Side chains at the interface of a minibinder and a SnoaL-like domain

An arginine stands out among the valines and leucines on the strands of this target, a bacterial SnoaL-like domain-containing protein. A 63-residue minibinder lays its first helix across those strands. Every structure and binding outcome here comes from computation, and nothing has been measured.

Target sequence: MTTQQTRSVQDFITGFRNRDTDAALAAVADDVAVTVYPLQLADTGRSVIATVLDDLARAFPDLLLTVRSVLELGPVVVAEIKIEGTQAADYVGVINQEKHLDVDSAWRFTVTGEQITAIDVYWCQNQLYRRLAVKRTDHVAIV

Starting binder: NSEISEEEFEQQVFQGYIKELRKLAKKVKENGSIVEDAQKEKRGSDVYLVYKIDGVPTEARLN

Computed backbone of the complex, before any changes:
């Protein structure tokens, strides 16, 4: 019944979609716990999530976020977001080859009161690598 | 297993994660259940979503 946690998350997403990091952070606690699983990032603070958002916007100036669903699990809210854009700068070690990114993601938010206190982000990193034309070298013993 | 690509495996895990979250959201809506402490946990070649539902530790395989 309550939608306060959903409103806090929607405010964050709106700021993110508009590339207005300050607006996105307005609903975020100072000590927010941030985990970005595909980047193996786990740290605390608004600056951590600010860097995540800013790096995406920098690497993909035409970033398009499509919210596919918002799932409410009590104090936890999960947004399914499709992330698209054409790479224009190196991103998380991926050399810029001007390829198009098209990846589905899940953003899990934990809300306490009116503030987001945890953000946990998931996507398929190998899908991202494939879309951005990353070549992986594997060592295989050929028998 | 080694016969599927890493991309295929990760996509299976992601789709399993979304499917499980949709199922849990339905339980919350229908029953007023409380879901806490949700995390993905790799166990050998498998990945699980581990969580508490109404205080009870629960897990679901995602792949």
């Amino acid at each position: 019944m309550t939608t306060q946690q959903t409103r806090s998350v929607q405010d964050f997403i709106t700021g993110f979609r508009n590339r207005d990091t300050d607006a996105a952070l307005a609903a975020v606690a100072d000590d927010v716990a941030v985990t970005v699983y595909p980047l193996q990032l786990a740290d605390t603070g608004r600056s951590v999530i600010a860097t995540v958002l800013d790096d995406l916007a920098r690497a993909f100036p035409d970033l398009l976020l499509t919210v596919r669903s918002v799932l409410e699990l009590g104090p936890v809210v999960v947004a399914e977001i499709k992330i698209e854009g054409t790479q224009a700068a190196d991103y998380v070690g991926v050399i810029n080859q001007e390829k198009h990114l098209d990846v589905d993601s899940a953003w899990r938010f934990t809300v306490t009161g009116e503030q987001i206190t945890a953000i946990d982000v998931y996507w398929c990193q190998n899908q991202l690598y494939r879309r951005l034309a990353v070549k992986r070298t594997d060592h295989v013993a050929i028998v | 297993n080694s016969e599927i690509s890493e991309e295929e495996f990760e996509q299976q895990v992601f789709q399993g994660y979304i499917k499980e979250l949709r199922k849990l959201a339905k339980k919350v809506k229908e029953n007023g259940s409380i879901v806490e402490d949700a995390q993905k946990e790799k166990r050998g070649s498998d990945v699980y979503l581990v969580y508490k539902i109404d205080g009870v530790p629960t897990e679901a395989r995602l792949n």

Each candidate carries one binder mutation and is compared with the parent, the best design so far. Residues numbered above 63 always belong to the target.

The binder's Leu21, on the helix, rests against the target's Val78. Can L21V be regarded as beneficial for engaging the target?

Prediction: No, it is inconsequential, and the parent stays. Valine touches Leu71 and Leu73 as well as Val78, while the binder gains a hydrogen bond from Gln11 to Gln127 and loses that from Tyr17 to Arg108. These changes may cancel out.

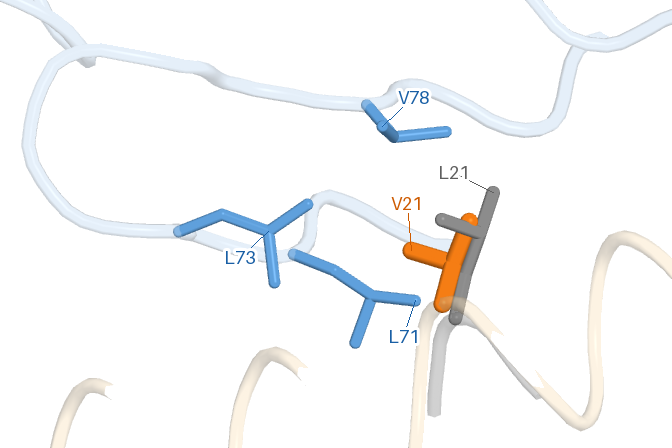
L21V beside the target's Leu71, Leu73 and Val78, with the old side chain gray, the new one orange and target residues blue. Throughout, dashed lines are the polar contacts of just the one model drawn; the discussion ignores those that don't recur across predictions.

Lys40, on the binder's first strand, lies against the target's Tyr122. Would you expect K40Y to loosen the binder's hold?

Prediction: No, it tightens it, and this candidate becomes the parent. Tyr40 meets the target's Tyr37 as well as Tyr122, and the binder's Gln11 gains a hydrogen bond to Gln127. The broader aromatic contact plausibly helps in this setting.

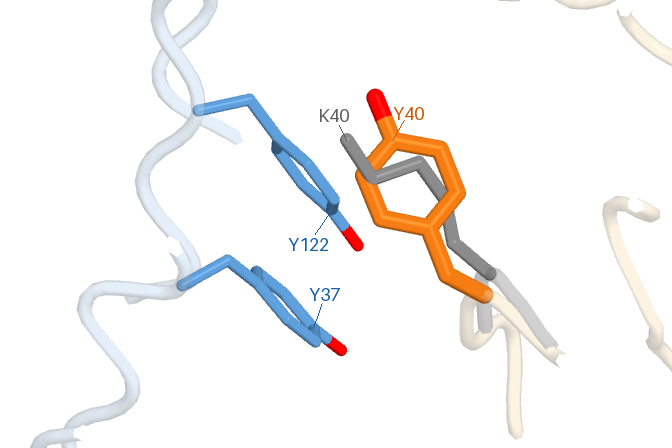
K40Y with the target's Tyr37 and Tyr122.

The binder's Leu21 still sits on Val78. If we swap in L21Y, does the binder hold the target any differently?

Prediction: Yes, it holds on better, and Tyr21 is carried forward. It packs against Leu73, Val78 and Arg108 and hydrogen-bonds to that arginine in place of Tyr17. Elsewhere on the binder, Ala25 reaches Leu71, Val35 reaches Leu73, and the Glu10 backbone bonds to Tyr122. A ring with a polar tip seems to suit a nonpolar patch bordered by a charge.

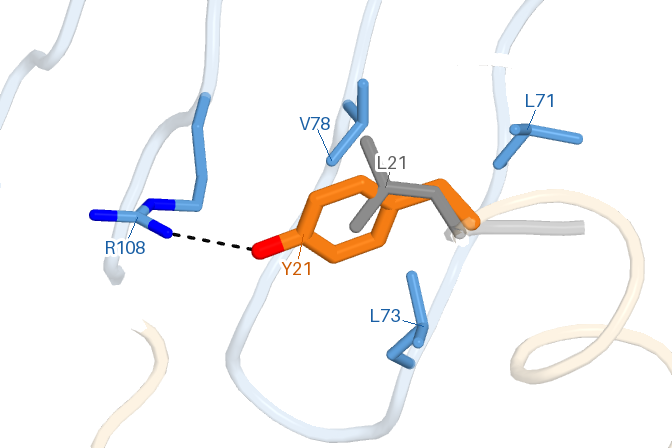
L21Y among the target's Leu71, Leu73, Val78 and Arg108.

Glu6, early in the binder's helix, only grazes the target's Asn126. Is E6H expected to increase affinity?

Prediction: No, no change is expected, and Glu6 stays. Histidine brushes Asn126 just as lightly, so probably neither side chain contributes much in this parent.

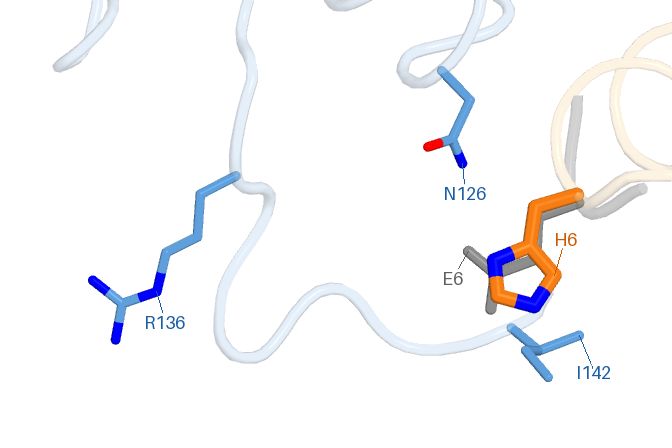
E6H with the target's Asn126, Arg136 and Ile142.

Ala38, in a binder loop, hydrogen-bonds through its backbone to Arg108. Would you classify binding after A38I as increased, decreased or unchanged?

Prediction: Greatly increased, making this the new parent. Ile38 keeps the backbone bond and adds packing against Val76 and Arg108, although the binder's Val35 eases off Leu73. The larger, branched side chain likely fills space that alanine leaves empty.

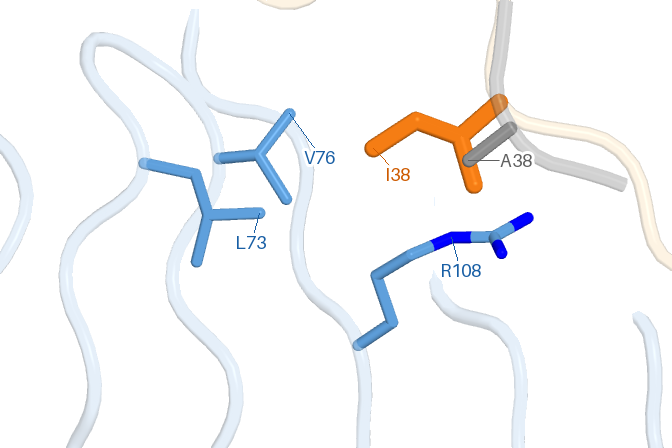
A38I beside the target's Leu73, Val76 and Arg108.

Phe14, on the binder's helix, covers the target's strand residues Asp104, Ser105, Ala106 and Tyr122. How does F14N change affinity?

Prediction: It probably lowers it, so Phe14 stays. Asparagine trades that packing for a hydrogen bond to Gln127, and the binder shifts, with its Glu10 taking over the Arg130 salt bridge from Glu7. A small polar group apparently cannot replace the ring's broad surface.

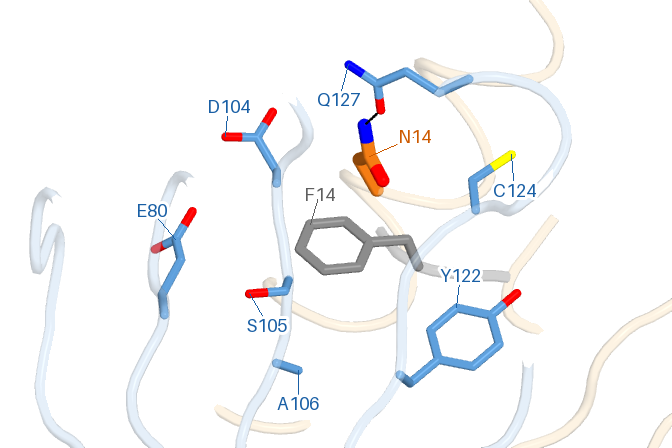
F14N with target residues including Asp104, Ser105, Ala106, Tyr122 and Gln127.

Next along the helix, the binder's Val13 leans on Tyr122. Can V13E be regarded as beneficial for binding?

Prediction: No, it makes little difference, and the parent is kept. Glu13 touches and hydrogen-bonds to Tyr122. The binder's Glu6 and Glu10 gain salt bridges to Arg130, but Glu7 loses packing and Glu10 loses its bond to Gln125, which may offset the gains.

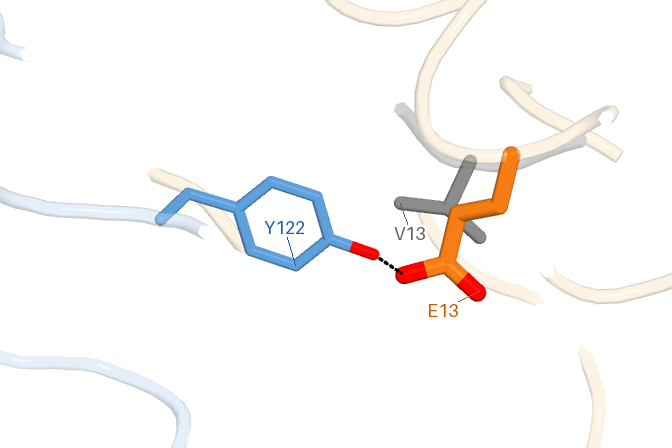
V13E next to the target's Tyr122.

The binder's helical Glu10 packs against Cys124 and Asn126 and hydrogen-bonds to Asn126 and the backbone of Gln125 and Asn126, while its own backbone bonds to Tyr122. Would you expect E10D to loosen the hold?

Prediction: No, the hold is about the same, and Glu10 remains. Aspartate gives up the Tyr122 bond and the Asn126 packing but keeps the hydrogen bonds to Gln125 and Asn126. This suggests that the carboxylate matters more than the length of the side chain.

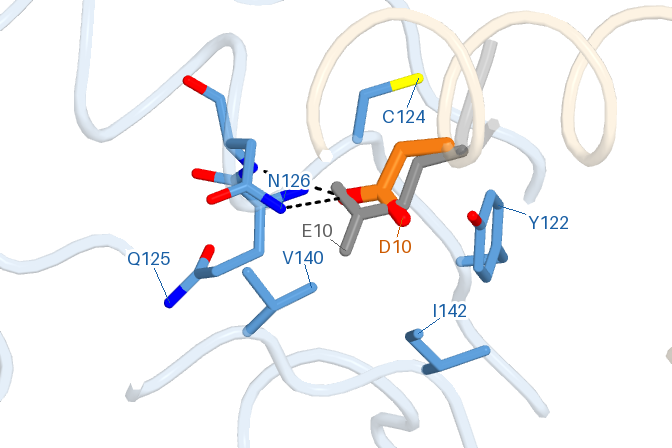
E10D with target residues including Tyr122, Cys124, Gln125 and Asn126.

The binder's Phe14 spans Asp104, Ser105, Ala106 and Tyr122. With F14V swapped in, does the binder hold on any differently?

Prediction: Yes, it loses much of its hold, and the candidate is dropped. Valine touches Tyr122 and Trp123 but leaves Asp104 through Ala106 uncovered. Being nonpolar seems insufficient without the ring's reach.

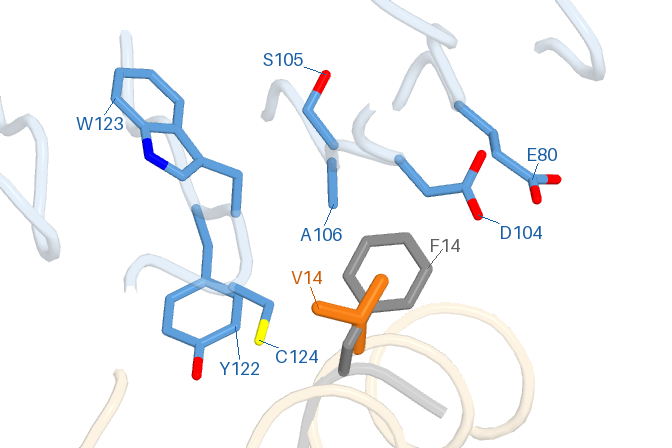
F14V with target residues including Asp104, Ser105, Ala106, Tyr122 and Trp123.

Ile4, in the loop before the binder's helix, has no lasting contact with the target. Is I4L expected to increase affinity?

Prediction: No, it is expected to stay level, and the parent is unchanged. Leucine finds no steady partner either, as befits a conservative exchange away from the interface.

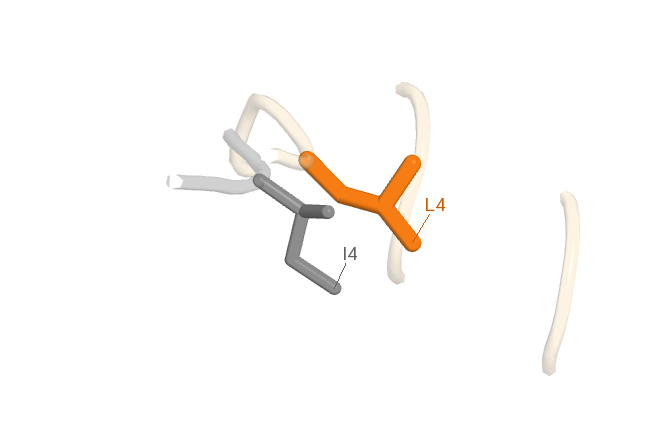
I4L, with no target residue near enough to be drawn.

Gln11, on the binder's helix, touches Cys124 and hydrogen-bonds to Gln127. Should binding after Q11R be classed as increased, decreased or unchanged?

Prediction: Unchanged, and Gln11 stays. Arginine loses the hydrogen bond and only skims Cys124, which suggests that these contacts add little.

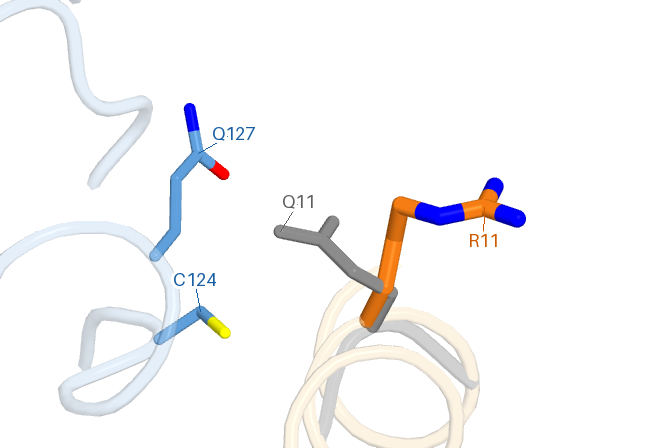
Q11R beside the target's Cys124 and Gln127.

The binder's Val13 has Tyr122 as its target partner. How does V13W change affinity?

Prediction: It probably lowers it sharply, so Val13 is retained. Tryptophan still lies against Tyr122, while the binder's Gln11 leaves Cys124 and Tyr17 regains its bond to Arg108. These contacts do not explain so large a loss. Since glutamate is tolerated here, excess bulk is one possibility.

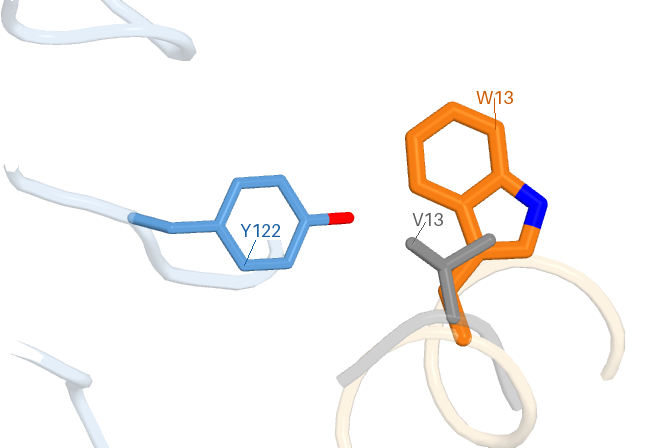
V13W next to the target's Tyr122.

Glu7, on the binder's helix, lies along the target's helical Asn126, Gln127 and Arg130 and forms a salt bridge with the arginine. Can E7S be regarded as beneficial for engagement?

Prediction: No, it is detrimental, and the parent stands. Serine makes only glancing contact with those residues, probably because it is too short, and it has no charge to pair with Arg130.

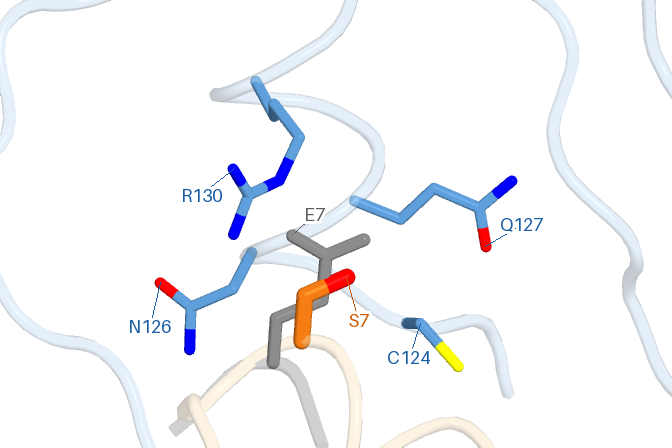
E7S with the target's Cys124, Asn126, Gln127 and Arg130.

Val35, in a binder loop, is in faint contact with Leu73. Would you expect V35E to loosen the binder's hold?

Prediction: Yes, it loosens severely, and Val35 stays. The candidate cannot be placed reliably on the target, so its contacts are unknown. A charge may be costly beside this nonpolar patch, or valine may support the binder's own fold.

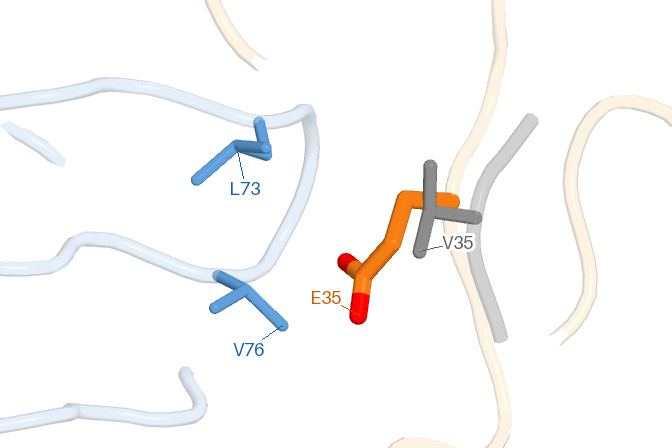
V35E near the target's Leu73 and Val76.

The binder's Tyr40 sits against the target's Tyr37 and Tyr122. If we swap in Y40K, restoring the starting residue, does the binder hold on any differently?

Prediction: Yes, it holds on better and becomes the parent. Lys40 keeps both tyrosine contacts and hydrogen-bonds to the backbone of Val143, the target's last residue. The binder's Glu6 now bonds to the Ala141 backbone, and Phe9 packs against Ala141 and Val143. The opposite mutation is favored before Tyr21 and Ile38 are present, so the preference seems to depend on context, perhaps on whether the target's tail is engaged.

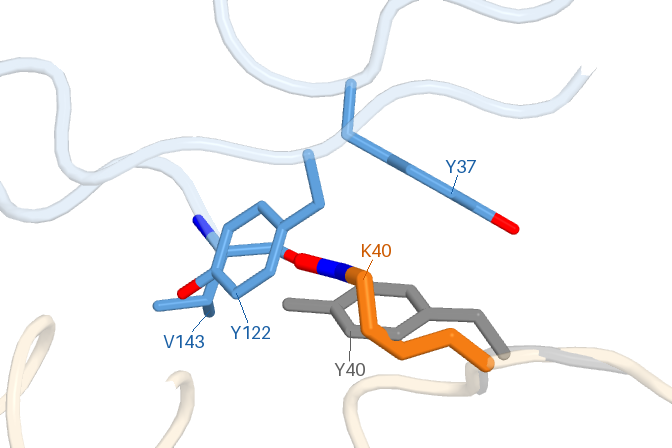
Y40K with the target's Tyr37, Tyr122 and Val143.

In this parent, the binder's Phe14 still covers Asp104, Ser105, Ala106 and Tyr122. Is F14L expected to increase affinity?

Prediction: No, a decrease is expected, and Phe14 is kept. Leucine reaches Asp104 and Tyr122 but misses Ser105 and Ala106, and the binder's Lys40 slips off Tyr122. As with asparagine and valine, poorer coverage of the strand is the likely cost.

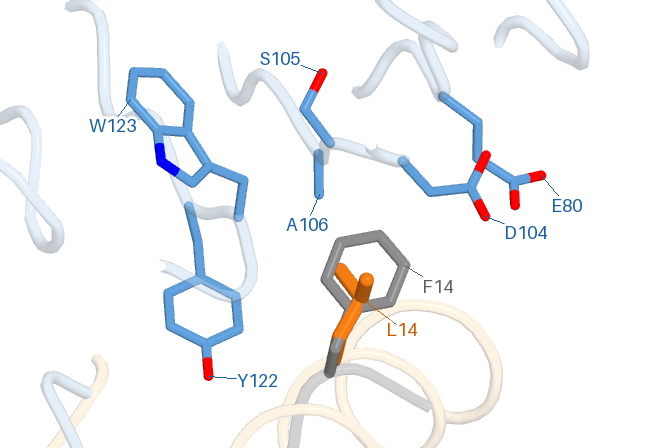
F14L with target residues including Asp104, Ser105, Ala106 and Tyr122.

Ile18, on the binder's helix, presses against the target's Glu80. Would you classify binding after I18S as increased, decreased or unchanged?

Prediction: Greatly decreased, and the parent stays. No dependable arrangement of the complex emerges. A small polar serine may remove packing that seats the helix, though there are no contacts to confirm this.

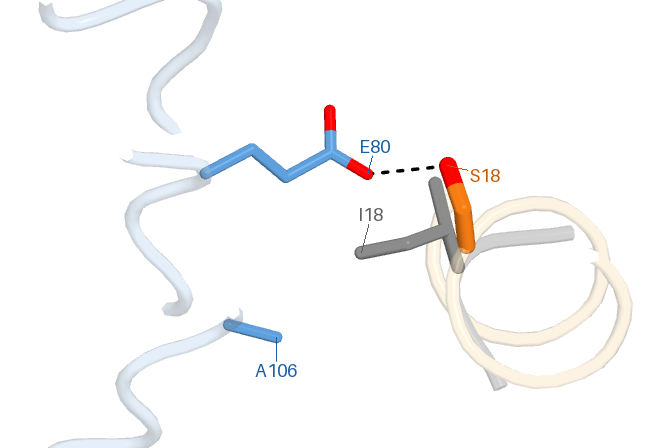
I18S beside the target's Glu80 and Ala106.

The binder's Glu7 touches Asn126, Gln127 and Arg130 and pairs with the arginine's charge. How does E7H change affinity?

Prediction: It probably leaves it unchanged, and Glu7 remains. Histidine keeps the packing and replaces the salt bridge with hydrogen bonds to Gln127 and Arg130. Set beside serine, this suggests that reach and polar contact matter more here than negative charge.

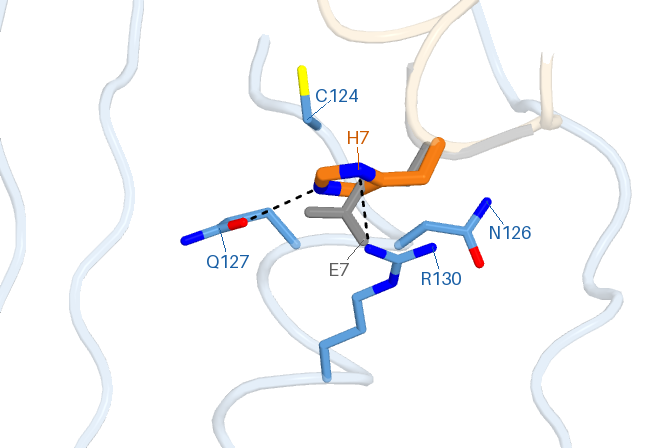
E7H with the target's Cys124, Asn126, Gln127 and Arg130.

The binder's Glu10 retains its contacts with Tyr122, Cys124, Gln125 and Asn126, and now also touches Ala141 and bonds to the Ile142 backbone. Can E10L be regarded as beneficial for engagement?

Prediction: No, it is highly detrimental, and it is not carried forward. The modelled binder has no reliable position on the target. Leucine's side chain cannot form hydrogen bonds, so the likely cause is loss of the polar network that aspartate largely preserves.

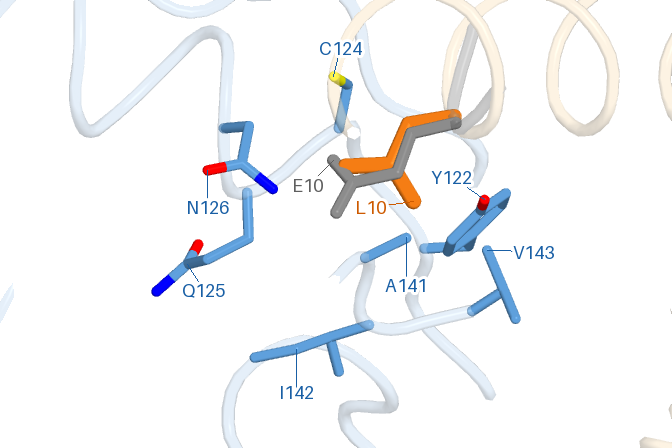
E10L overlaid on the parent's pose, with target residues including Cys124, Gln125, Asn126, Ala141 and Ile142.

The best design overall differs from the start by L21Y and A38I, with lysine back at position 40, and is predicted to bind far better.

Its sequence: NSEISEEEFEQQVFQGYIKEYRKLAKKVKENGSIVEDIQKEKRGSDVYLVYKIDGVPTEARLN

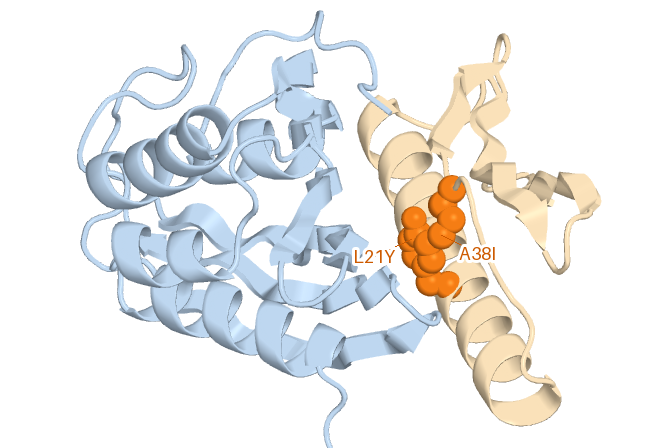
The whole final complex, with the target pale blue, the binder pale orange and side chains that differ from the start as orange spheres.

The predictions favor a binder that covers the target's strands with well-fitted, mostly nonpolar side chains. On the binder, that means phenylalanine at 14 over Asp104 through Ala106, isoleucine at 18 against Glu80, and tyrosine at 21 and isoleucine at 38 around Arg108 and the nearby valines. Facing the target's helical residues, they favor a carboxylate at 10 and a polar side chain at 7 long enough to reach Arg130. With Tyr21 and Ile38 present, lysine is preferred to tyrosine at 40, where it reaches the target's tail.

Binder positions 4, 6 and 11 tolerate the mutations tried. The predictions argue against smaller side chains at 14, serine at 7 or 18, leucine at 10, tryptophan at 13 and glutamate at 35, even though the valine there scarcely meets the target.